# Substitutions in an antibody Fv against a *Lactobacillus amylovorus* AAA family ATPase

The target was an AAA family ATPase from *Lactobacillus amylovorus*, possibly a single domain of it.

Target sequence: MKFLNEFKDNDAIKVITGIRRSGKTFLMNMFIDQLKDEGIQDDQIIHINFEDLAFNDLKNEMDLYKFVHEHENKEKKNYLFFDEIQNVQNWEKAIQQFSSRYGC

Starting Fv, numbered sequentially along each chain: VH: EVQLQQFGAELVKPGASVKISCKASGYIDDSPTIDWVKQSHGKSLEWIGDIIIYDGVIVYNQKFKGKATLTVDKSSSTAYMELRSLTSEDTAIYYCARKYRGALDHWGQGTSVTVSS VL: DIVMTQSPSSLSVSAGEKVTMSCKSSQSLLLEFRKQTLLAWYQQKPGQPPKLLISGASTRASGVPDRFTGSGSGTDFTLTISSVQAEDLAVYYCQNTFFLRTTFGAGTKLELK

This is the structural model for those sequences.
Amino acid sequence: MKFLNEFKDNDAIKVITGIRRSGKTFLMNMFIDQLKDEGIQDDQIIHINFEDLAFNDLKNEMDLYKFVHEHENKEKKNYLFFDEIQNVQNWEKAIQQFSSRYGC
Amino acid sequence: EVQLQQFGAELVKPGASVKISCKASGYIDDSPTIDWVKQSHGKSLEWIGDIIIYDGVIVYNQKFKGKATLTVDKSSSTAYMELRSLTSEDTAIYYCARKYRGALDHWGQGTSVTVSS
Amino acid sequence: DIVMTQSPSSLSVSAGEKVTMSCKSSQSLLLEFRKQTLLAWYQQKPGQPPKLLISGASTRASGVPDRFTGSGSGTDFTLTISSVQAEDLAVYYCQNTFFLRTTFGAGTKLELK
Repeated sequence: MKFLNEFKDNDAIKVITGIRRSGKTFLMNMFIDQLKDEGIQDDQIIHINFEDLAFNDLKNEMDLYKFVHEHENKEKKNYLFFDEIQNVQNWEKAIQQFSSRYGC
Repeated sequence: EVQLQQFGAELVKPGASVKISCKASGYIDDSPTIDWVKQSHGKSLEWIGDIIIYDGVIVYNQKFKGKATLTVDKSSSTAYMELRSLTSEDTAIYYCARKYRGALDHWGQGTSVTVSS
Repeated sequence: DIVMTQSPSSLSVSAGEKVTMSCKSSQSLLLEFRKQTLLAWYQQKPGQPPKLLISGASTRASGVPDRFTGSGSGTDFTLTISSVQAEDLAVYYCQNTFFLRTTFGAGTKLELK
């Protein structure tokens, strides 16, 4: 279970799974704030908390893939942050695809 | 410049199938999403579904499941829609359009499909 | 499905007049993700495909004249044409751009007299 991705060449994706509010959301928000301080634009950051009812339609890996594809910045590097992704069916498959497509 | 090329008109008999194309070019990225929209004469627009060119990932409007089949040829950047078991209710203009951030910002000219007995 | 209700079904106005048309959705189109309003407006002139006018309820697409203004939030949206030109003869459609469930309104036909 990954709290944050390791720092690697393709560390544009951060995934949080597991039980609760042990500071994980706070750390994720700090990392997002650091990116913004570095000049990363809001439309380069895709942050989804899957406990939020606004994302009820994202039920499986294909829904998630299409959502990210629809909201990505087409010209700049995107940074993906998924909080509580465990309820998305086959979410690991989507993460693998995102790593291949956005990880650089 | 994004361009979506559709062609002309199809006259078909009831019960037959038709496959129409939408060739896409001029993108910033390599994976546009193409939506298909039906417009019957004198009526509003109905969303049929969409498909991502790069990998063929599809969402259908539930109303059109079983009627429409979306496919892509990634190498030619061409999206296809096949309509099967045609009836007079399928007579319409069918548009393809590029989806960008939720909106359909570029549209093809449409393909007129006429189903006549 | 999200039902999009446009009114009136048609308008007949003189060139230079201000026109306002309404689009109402059966549920809120506010997506908390980036505080997006999932509403677009399209213009369709006779014999042509639709053309995007407004996205995000209020953002004009490239090349759209300033006389076109989109406004509203939640479930109630308005397209305003401040001074109608002859070239504005068209049917205007609103669309919810909700992921997976996009639908269109029935349209408002604008005619000049």

All structures and effects on binding were computed predictions, not measurements.

## Step 1: VL F99→Q

Glutamine replaced VL F99, a CDR-L3 residue that lay against target L58, D63 and F67. The variant was predicted to bind better and became the baseline. Q99 contacted target D57, and VL R101 gained a hydrogen bond to that residue's backbone. Removing the ring may have let the loop settle differently, with neighboring VL L100 covering the hydrophobic patch.

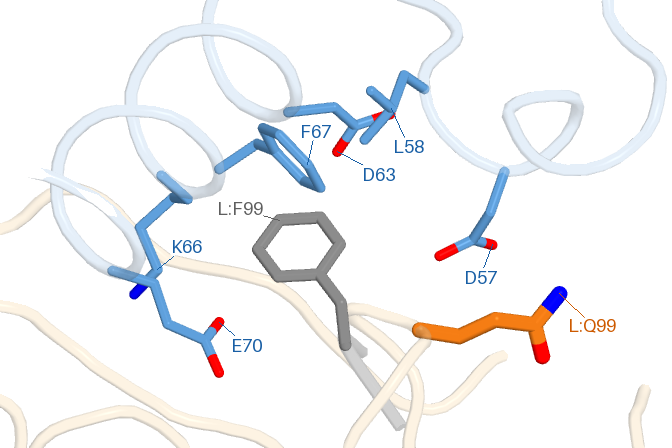
VL F99→Q, with the old side chain in gray, the new one in orange and target residues including D57, L58 and F67 in blue. Dashes in these pictures mark polar contacts in a single prediction; only those that persist from model to model count as bonds in the text.

## Step 2: VL F33→L

In CDR-L1, VL F33 covered target I45, I46, H47 and F67. The calculation disfavored leucine here, and F33 was retained. L33 reached only target I45, which suggested that the broad aromatic ring was needed to span the strand and the adjacent helix.

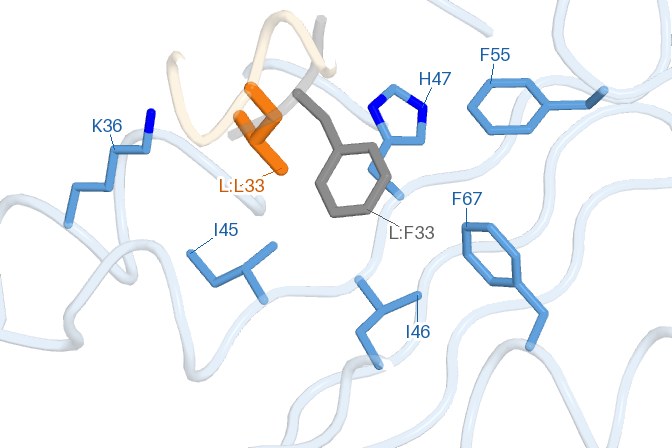
VL F33→L beside target I45, I46, H47, F55 and F67.

## Step 3: VH V57→I

VH V57, which rested on target M62, Y65 and K66 from CDR-H2, was enlarged to isoleucine. Predicted binding was essentially unchanged, and the baseline kept valine. I57 made the same contacts, including the backbone hydrogen bond to target K66, so the extra carbon apparently added little.

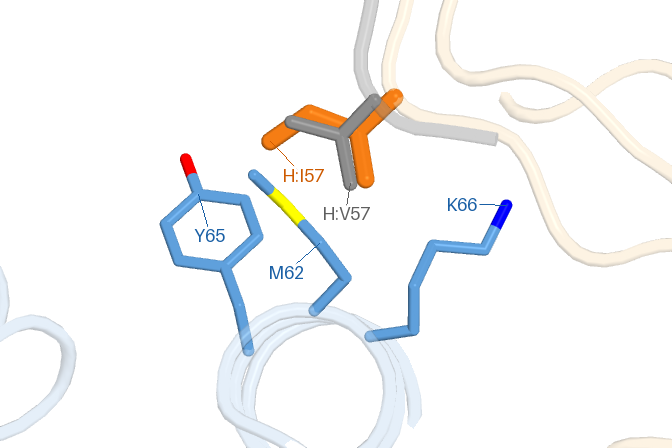
VH V57→I beside target M62, Y65 and K66.

## Step 4: VH Y54→K/V57→I and VL F33→L/Q99→G

Before these substitutions, VH Y54 grazed target R101 and VH V57 lay on target M62, Y65 and K66. VL F33 covered target I45–H47 and F67, and VL Q99 met target D57. The combination was predicted to bind far worse and was dropped. K54 and G99 made no lasting contact, I57 lost its backbone hydrogen bond, and L33 reached only target H47. The loss of the VL F33 ring probably contributed, although it had cost less alone.

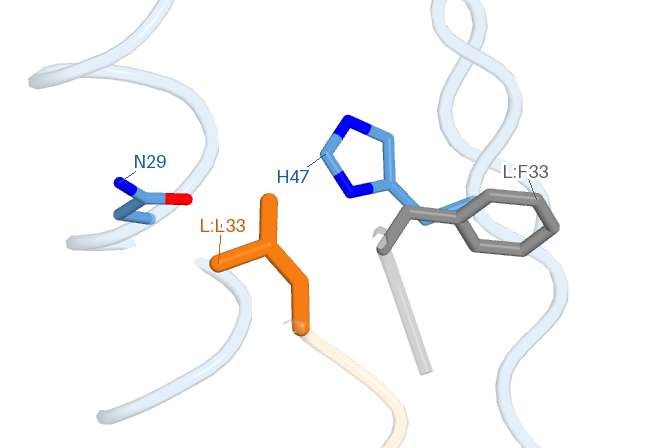
VL F33→L near target N29 and H47, with the old binder overlaid on the new pose.

## Step 5: VL L31→Y/F33→Y/L100→W/R101→M

VL L31 touched target F55, next to the patch under VL F33. VL L100 lay against target L58, D63, K66 and F67, while VL R101 formed salt bridges with target D57 and D63. Replacing them together was strongly disfavored, and the baseline stood. The Fv could not be placed reliably. Crowding by larger rings and the loss of the positive charge were plausible causes, but could not be separated.

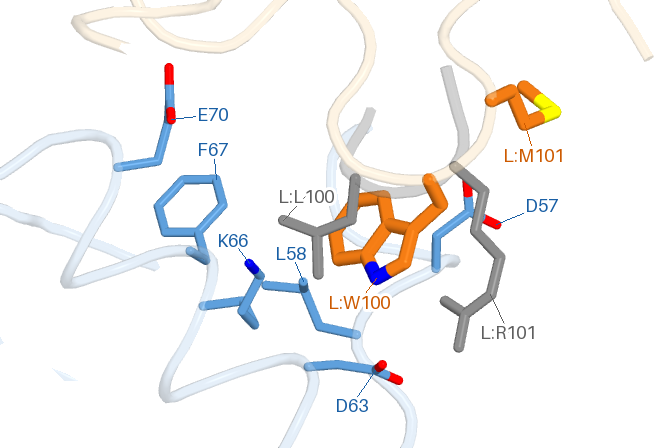
VL L100→W/R101→M with target D57, L58, D63, K66 and F67.

## Step 6: VH T33→Y/I52→K/G102→A and VL T97→V

Of the residues replaced, only VH I52 was firmly engaged, against target Y65, K66 and H69. VH T33 brushed target K66 and H69, and VH G102 and VL T97 brushed target E70. This variant was predicted to bind far worse and was discarded. Its position on the target was uncertain. A lysine beside target K66 may have been repelled, though no substitution was tested alone.

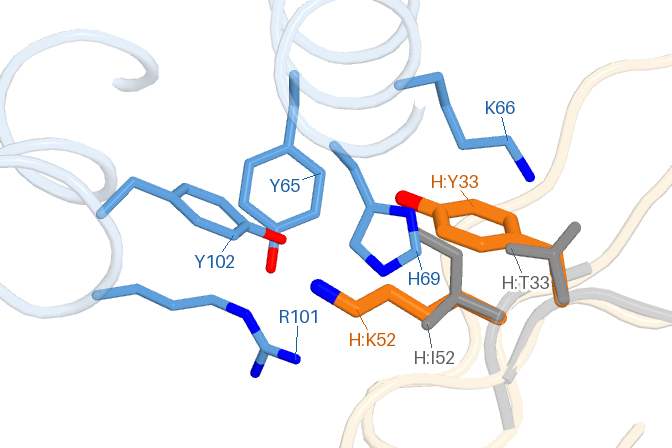
VH T33→Y/I52→K overlaid on the baseline pose, near target Y65, K66 and H69.

## Step 7: VH I58→T/R101→Y and VL F33→L/L100→D

VH I58 and R101 had only marginal contact with target K66 and E70, respectively, whereas VL F33 and L100 both pressed on the surface around target F67. The calculation strongly disfavored the set, leaving the baseline unchanged. No dependable binding geometry emerged. Beyond the earlier cost of VL F33→L, an aspartate near target D57, L58 and D63 probably suited neither the acidic nor the hydrophobic neighbors.

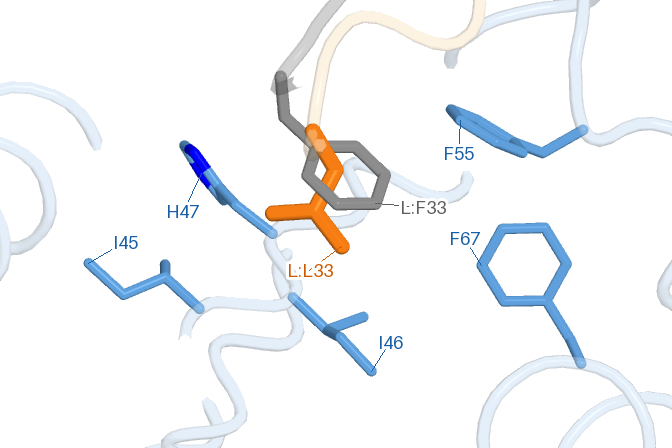
VL F33→L overlaid on the baseline pose, near target I45, I46, H47 and F67.

## Step 8: VH I52→Y and VL L31→A/L38→M/F98→H

VH I52 sat on target Y65, K66 and H69. VL L31 and F98 contacted target F55 and A54, respectively, and VL L38 skimmed target H71. Predicted binding was far worse after the substitutions, and none was kept. Y52 lost target Y65, A31 disengaged, and M38 and H98 made only glancing contacts. VH S31 also lost its hydrogen bonds to target H69. The penalty may have reflected losses accumulated across both chains.

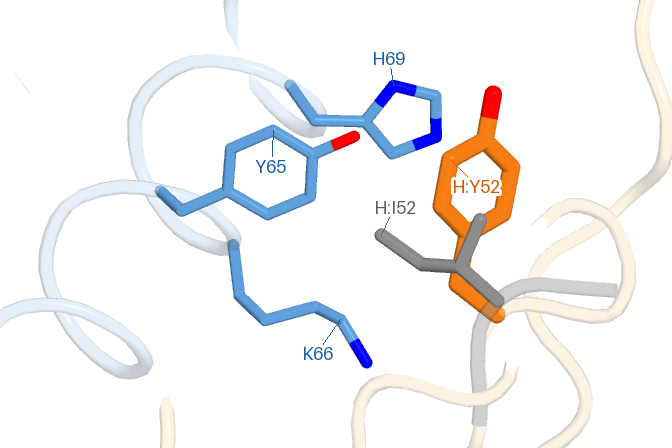
VH I52→Y beside target Y65, K66 and H69.

## Step 9: VH S31→V/I58→L and VL F98→G/Q99→W

VH S31 was hydrogen-bonded to target H69 and R101, and VH I58 grazed target K66. VL F98 and Q99 met target A54 and D57, respectively. The variant was strongly disfavored and set aside. V31 kept the backbone bond to target H69, L58 remained peripheral, and G98 lost contact. W99 lay on target L58, F67 and E70, returning a ring to the patch vacated in step 1. That bulk, or the flexible glycine beside it, may have disturbed CDR-L3.

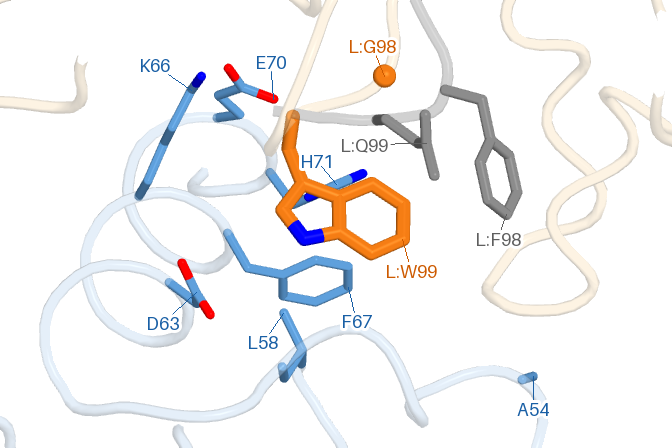
VL F98→G/Q99→W near target A54, L58, F67 and E70, with the old binder overlaid on the new pose.

## Step 10: VH P32→Y/Y54→R/G102→Y

These positions were peripheral: VH P32 had no stable contact, while VH Y54 and G102 just reached target R101 and E70, respectively. The variant was predicted to bind worse and was not adopted. Y32 stayed unengaged, R54 hydrogen-bonded to target Y65 but lay against the like-charged target R101, and Y102 contacted target E70 and hydrogen-bonded to target H71. The Fv shifted, separating VL L31 from target F55 and breaking hydrogen bonds at VH S31 and V57, which may have offset the gains.

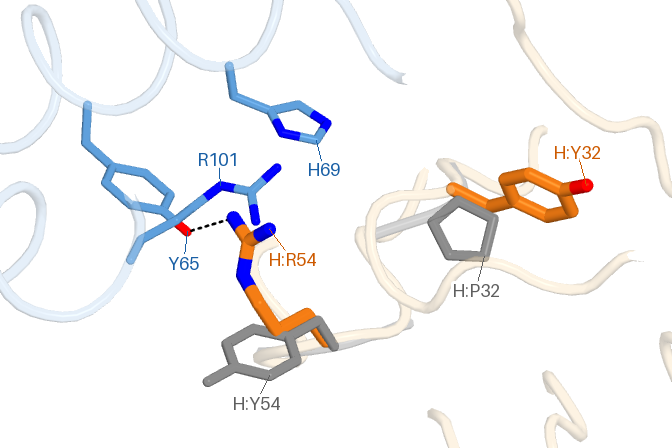
VH P32→Y/Y54→R near target Y65, H69 and R101, with the old binder overlaid on the new pose.

## Step 11: VL L31→S

Serine replaced VL L31, which had leaned on target F55. The substitution was disfavored by the calculation, so leucine stayed. S31 made no persistent contact, and VL F33 lost target I45 and H47. The leucine probably both covered the target's aromatic ring and helped position VL F33.

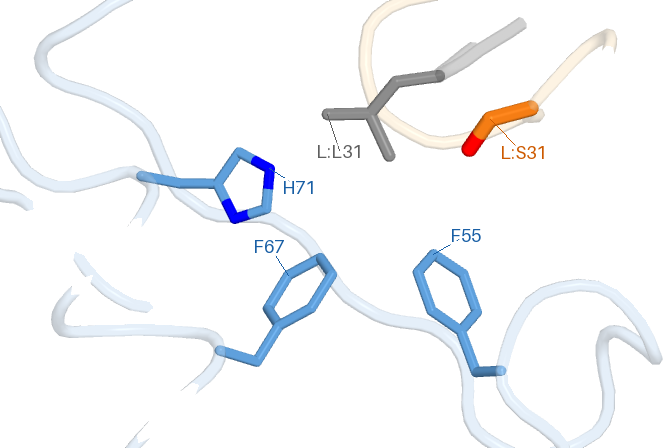
VL L31→S near target F55, F67 and H71.

## Step 12: VH P32→Y/Y54→R/G102→Y and VL L100→V

The peripheral VH substitutions of step 10 returned, together with valine in place of VL L100. That leucine had contacted target L58, D63, K66 and F67, with its backbone bonded to target D57. This combination was predicted to bind better, and all four substitutions entered the baseline.

V100 kept these contacts except target D63. R54 hydrogen-bonded to target Y65 and H69, Y102 did so to target H71, and Y32 remained unengaged. VH K99 gained a salt bridge with target E70. Because only VL L100→V distinguished this variant from step 10, it accounted for the reversal in this background. The shorter side chain may have let both chains seat together, but its effect without the VH substitutions was untested.

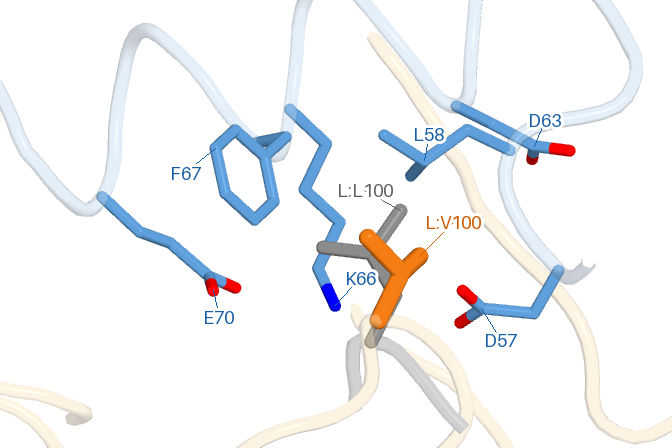
VL L100→V beside target D57, L58, D63, K66 and F67.

## Step 13: VH T33→W/D50→I and VL V100→A/R101→Y

VH D50 and VL R101 formed salt bridges with target K66 and D63, respectively. VL V100 rested on target L58, K66 and F67, and VH T33 lightly touched target H69. The calculation strongly disfavored their joint replacement, and the baseline held. The complex could not be modelled with confidence. Removing both charges was a likely cause, although the smaller alanine or bulky tryptophan could also have contributed.

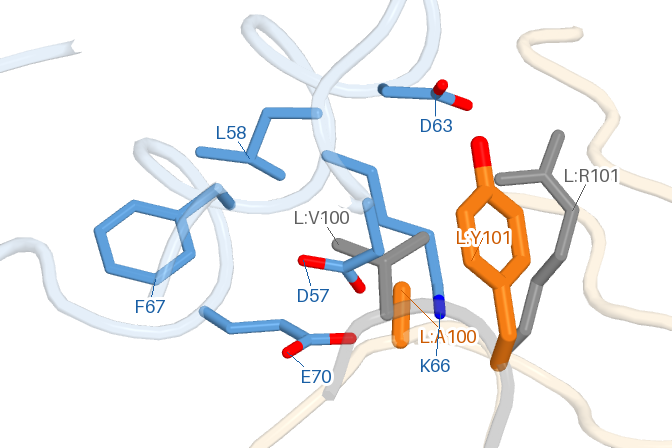
VL V100→A/R101→Y overlaid on the baseline pose, near target D57, L58, D63 and F67.

## Step 14: VH I52→L

VH I52, lying across target Y65, K66 and H69, was exchanged for leucine. The variant was predicted to bind about as well, and isoleucine was retained. L52 touched the same residues, suggesting that this helix face accepted either branching pattern in an aliphatic side chain of this size.

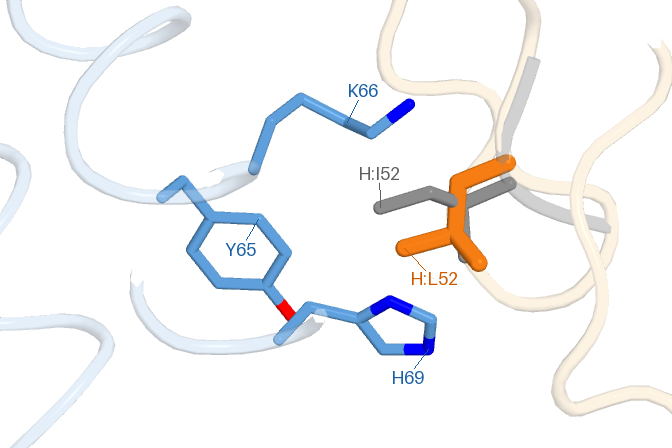
VH I52→L beside target Y65, K66 and H69.

## Step 15: VH S31→A

Alanine replaced VH S31, which by then bonded to target H69 only through its backbone. The calculation neither favored nor disfavored the change, and serine stayed. A31 preserved that bond and rested against the histidine, so the hydroxyl appeared dispensable. Elsewhere, VH R54 lost its hydrogen bonds while VH D55 gained a salt bridge with target R101.

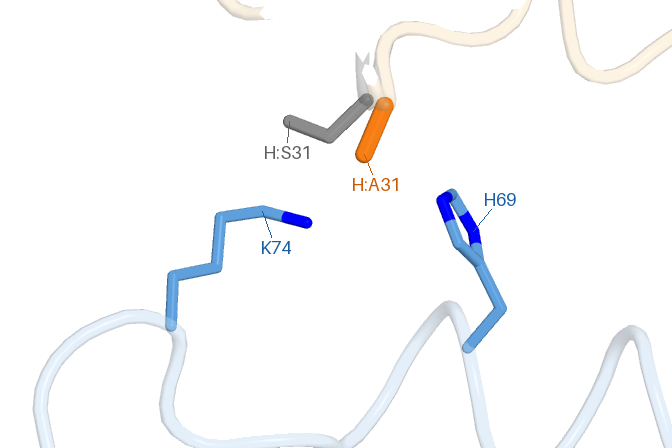
VH S31→A near target H69 and K74.

## Step 16: VH K99→L and VL F98→L/T102→P

VH K99 formed a salt bridge with target E70 but also sat near the positive target K66. VL F98 contacted target A54, and VL T102 had no regular partner. The set was favored by the calculation and became the baseline. L99 still lay against target E70, L98 only brushed target A54 and F67, and P102 stayed unengaged. VL F33 gained contact with target F55, VL V100 with target D63, and the VL R101 backbone with target D57. Relief of charge repulsion or stiffening of CDR-L3 by proline could explain the gain, but neither was isolated.

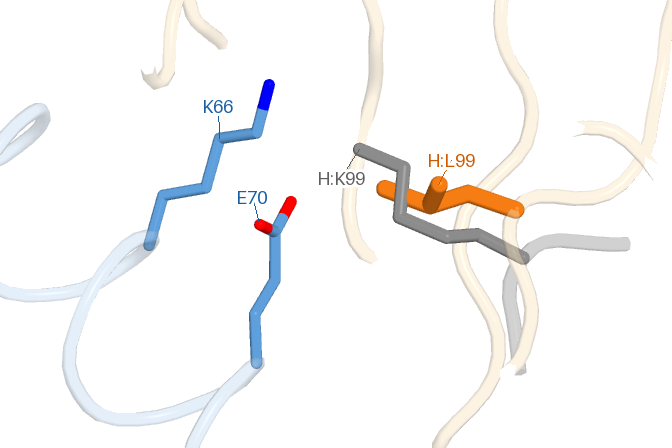
VH K99→L beside target K66 and E70.

## Final design and target preferences

The best design came from step 16 and carried VH P32→Y/Y54→R/K99→L/G102→Y and VL F98→L/F99→Q/L100→V/T102→P. It was predicted to bind far better than the starting Fv, with a confidently modelled interface.

Final sequence: VH: EVQLQQFGAELVKPGASVKISCKASGYIDDSYTIDWVKQSHGKSLEWIGDIIIRDGVIVYNQKFKGKATLTVDKSSSTAYMELRSLTSEDTAIYYCARLYRYALDHWGQGTSVTVSS VL: DIVMTQSPSSLSVSAGEKVTMSCKSSQSLLLEFRKQTLLAWYQQKPGQPPKLLISGASTRASGVPDRFTGSGSGTDFTLTISSVQAEDLAVYYCQNTLQVRPTFGAGTKLELK

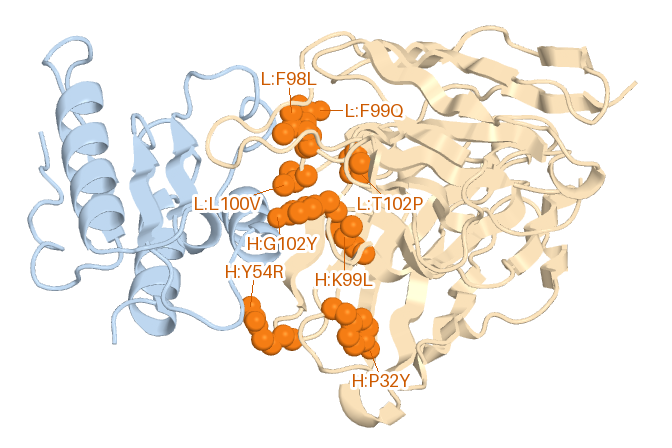
The final complex, with the target in pale blue, the binder in pale orange and side chains that differ from the start as orange spheres.

The predictions favored closely fitted hydrophobic cover around target F55, L58 and F67. This meant an aromatic ring at VL 33 reaching target I45–H47, leucine at VL 31 and, alongside the VH substitutions, valine at VL 100. At VL 99, glutamine was preferred to phenylalanine. On the target helix from M62 to H69, branched aliphatic residues suited VH 52 and 57, where conservative exchanges made little difference.

The favored design also paired VH D50 with target K66 and VL R101 with target D63, while VL R34 hydrogen-bonded to the target backbone and VH Y102 to target H71. None of these was tested alone. The clearest changes to avoid were smaller side chains at VL 31 and 33. Combinations that removed those salt bridges, put charge or large rings at VH 52 or VL 100, or placed glycine in CDR-L3 were also predicted to bind far worse.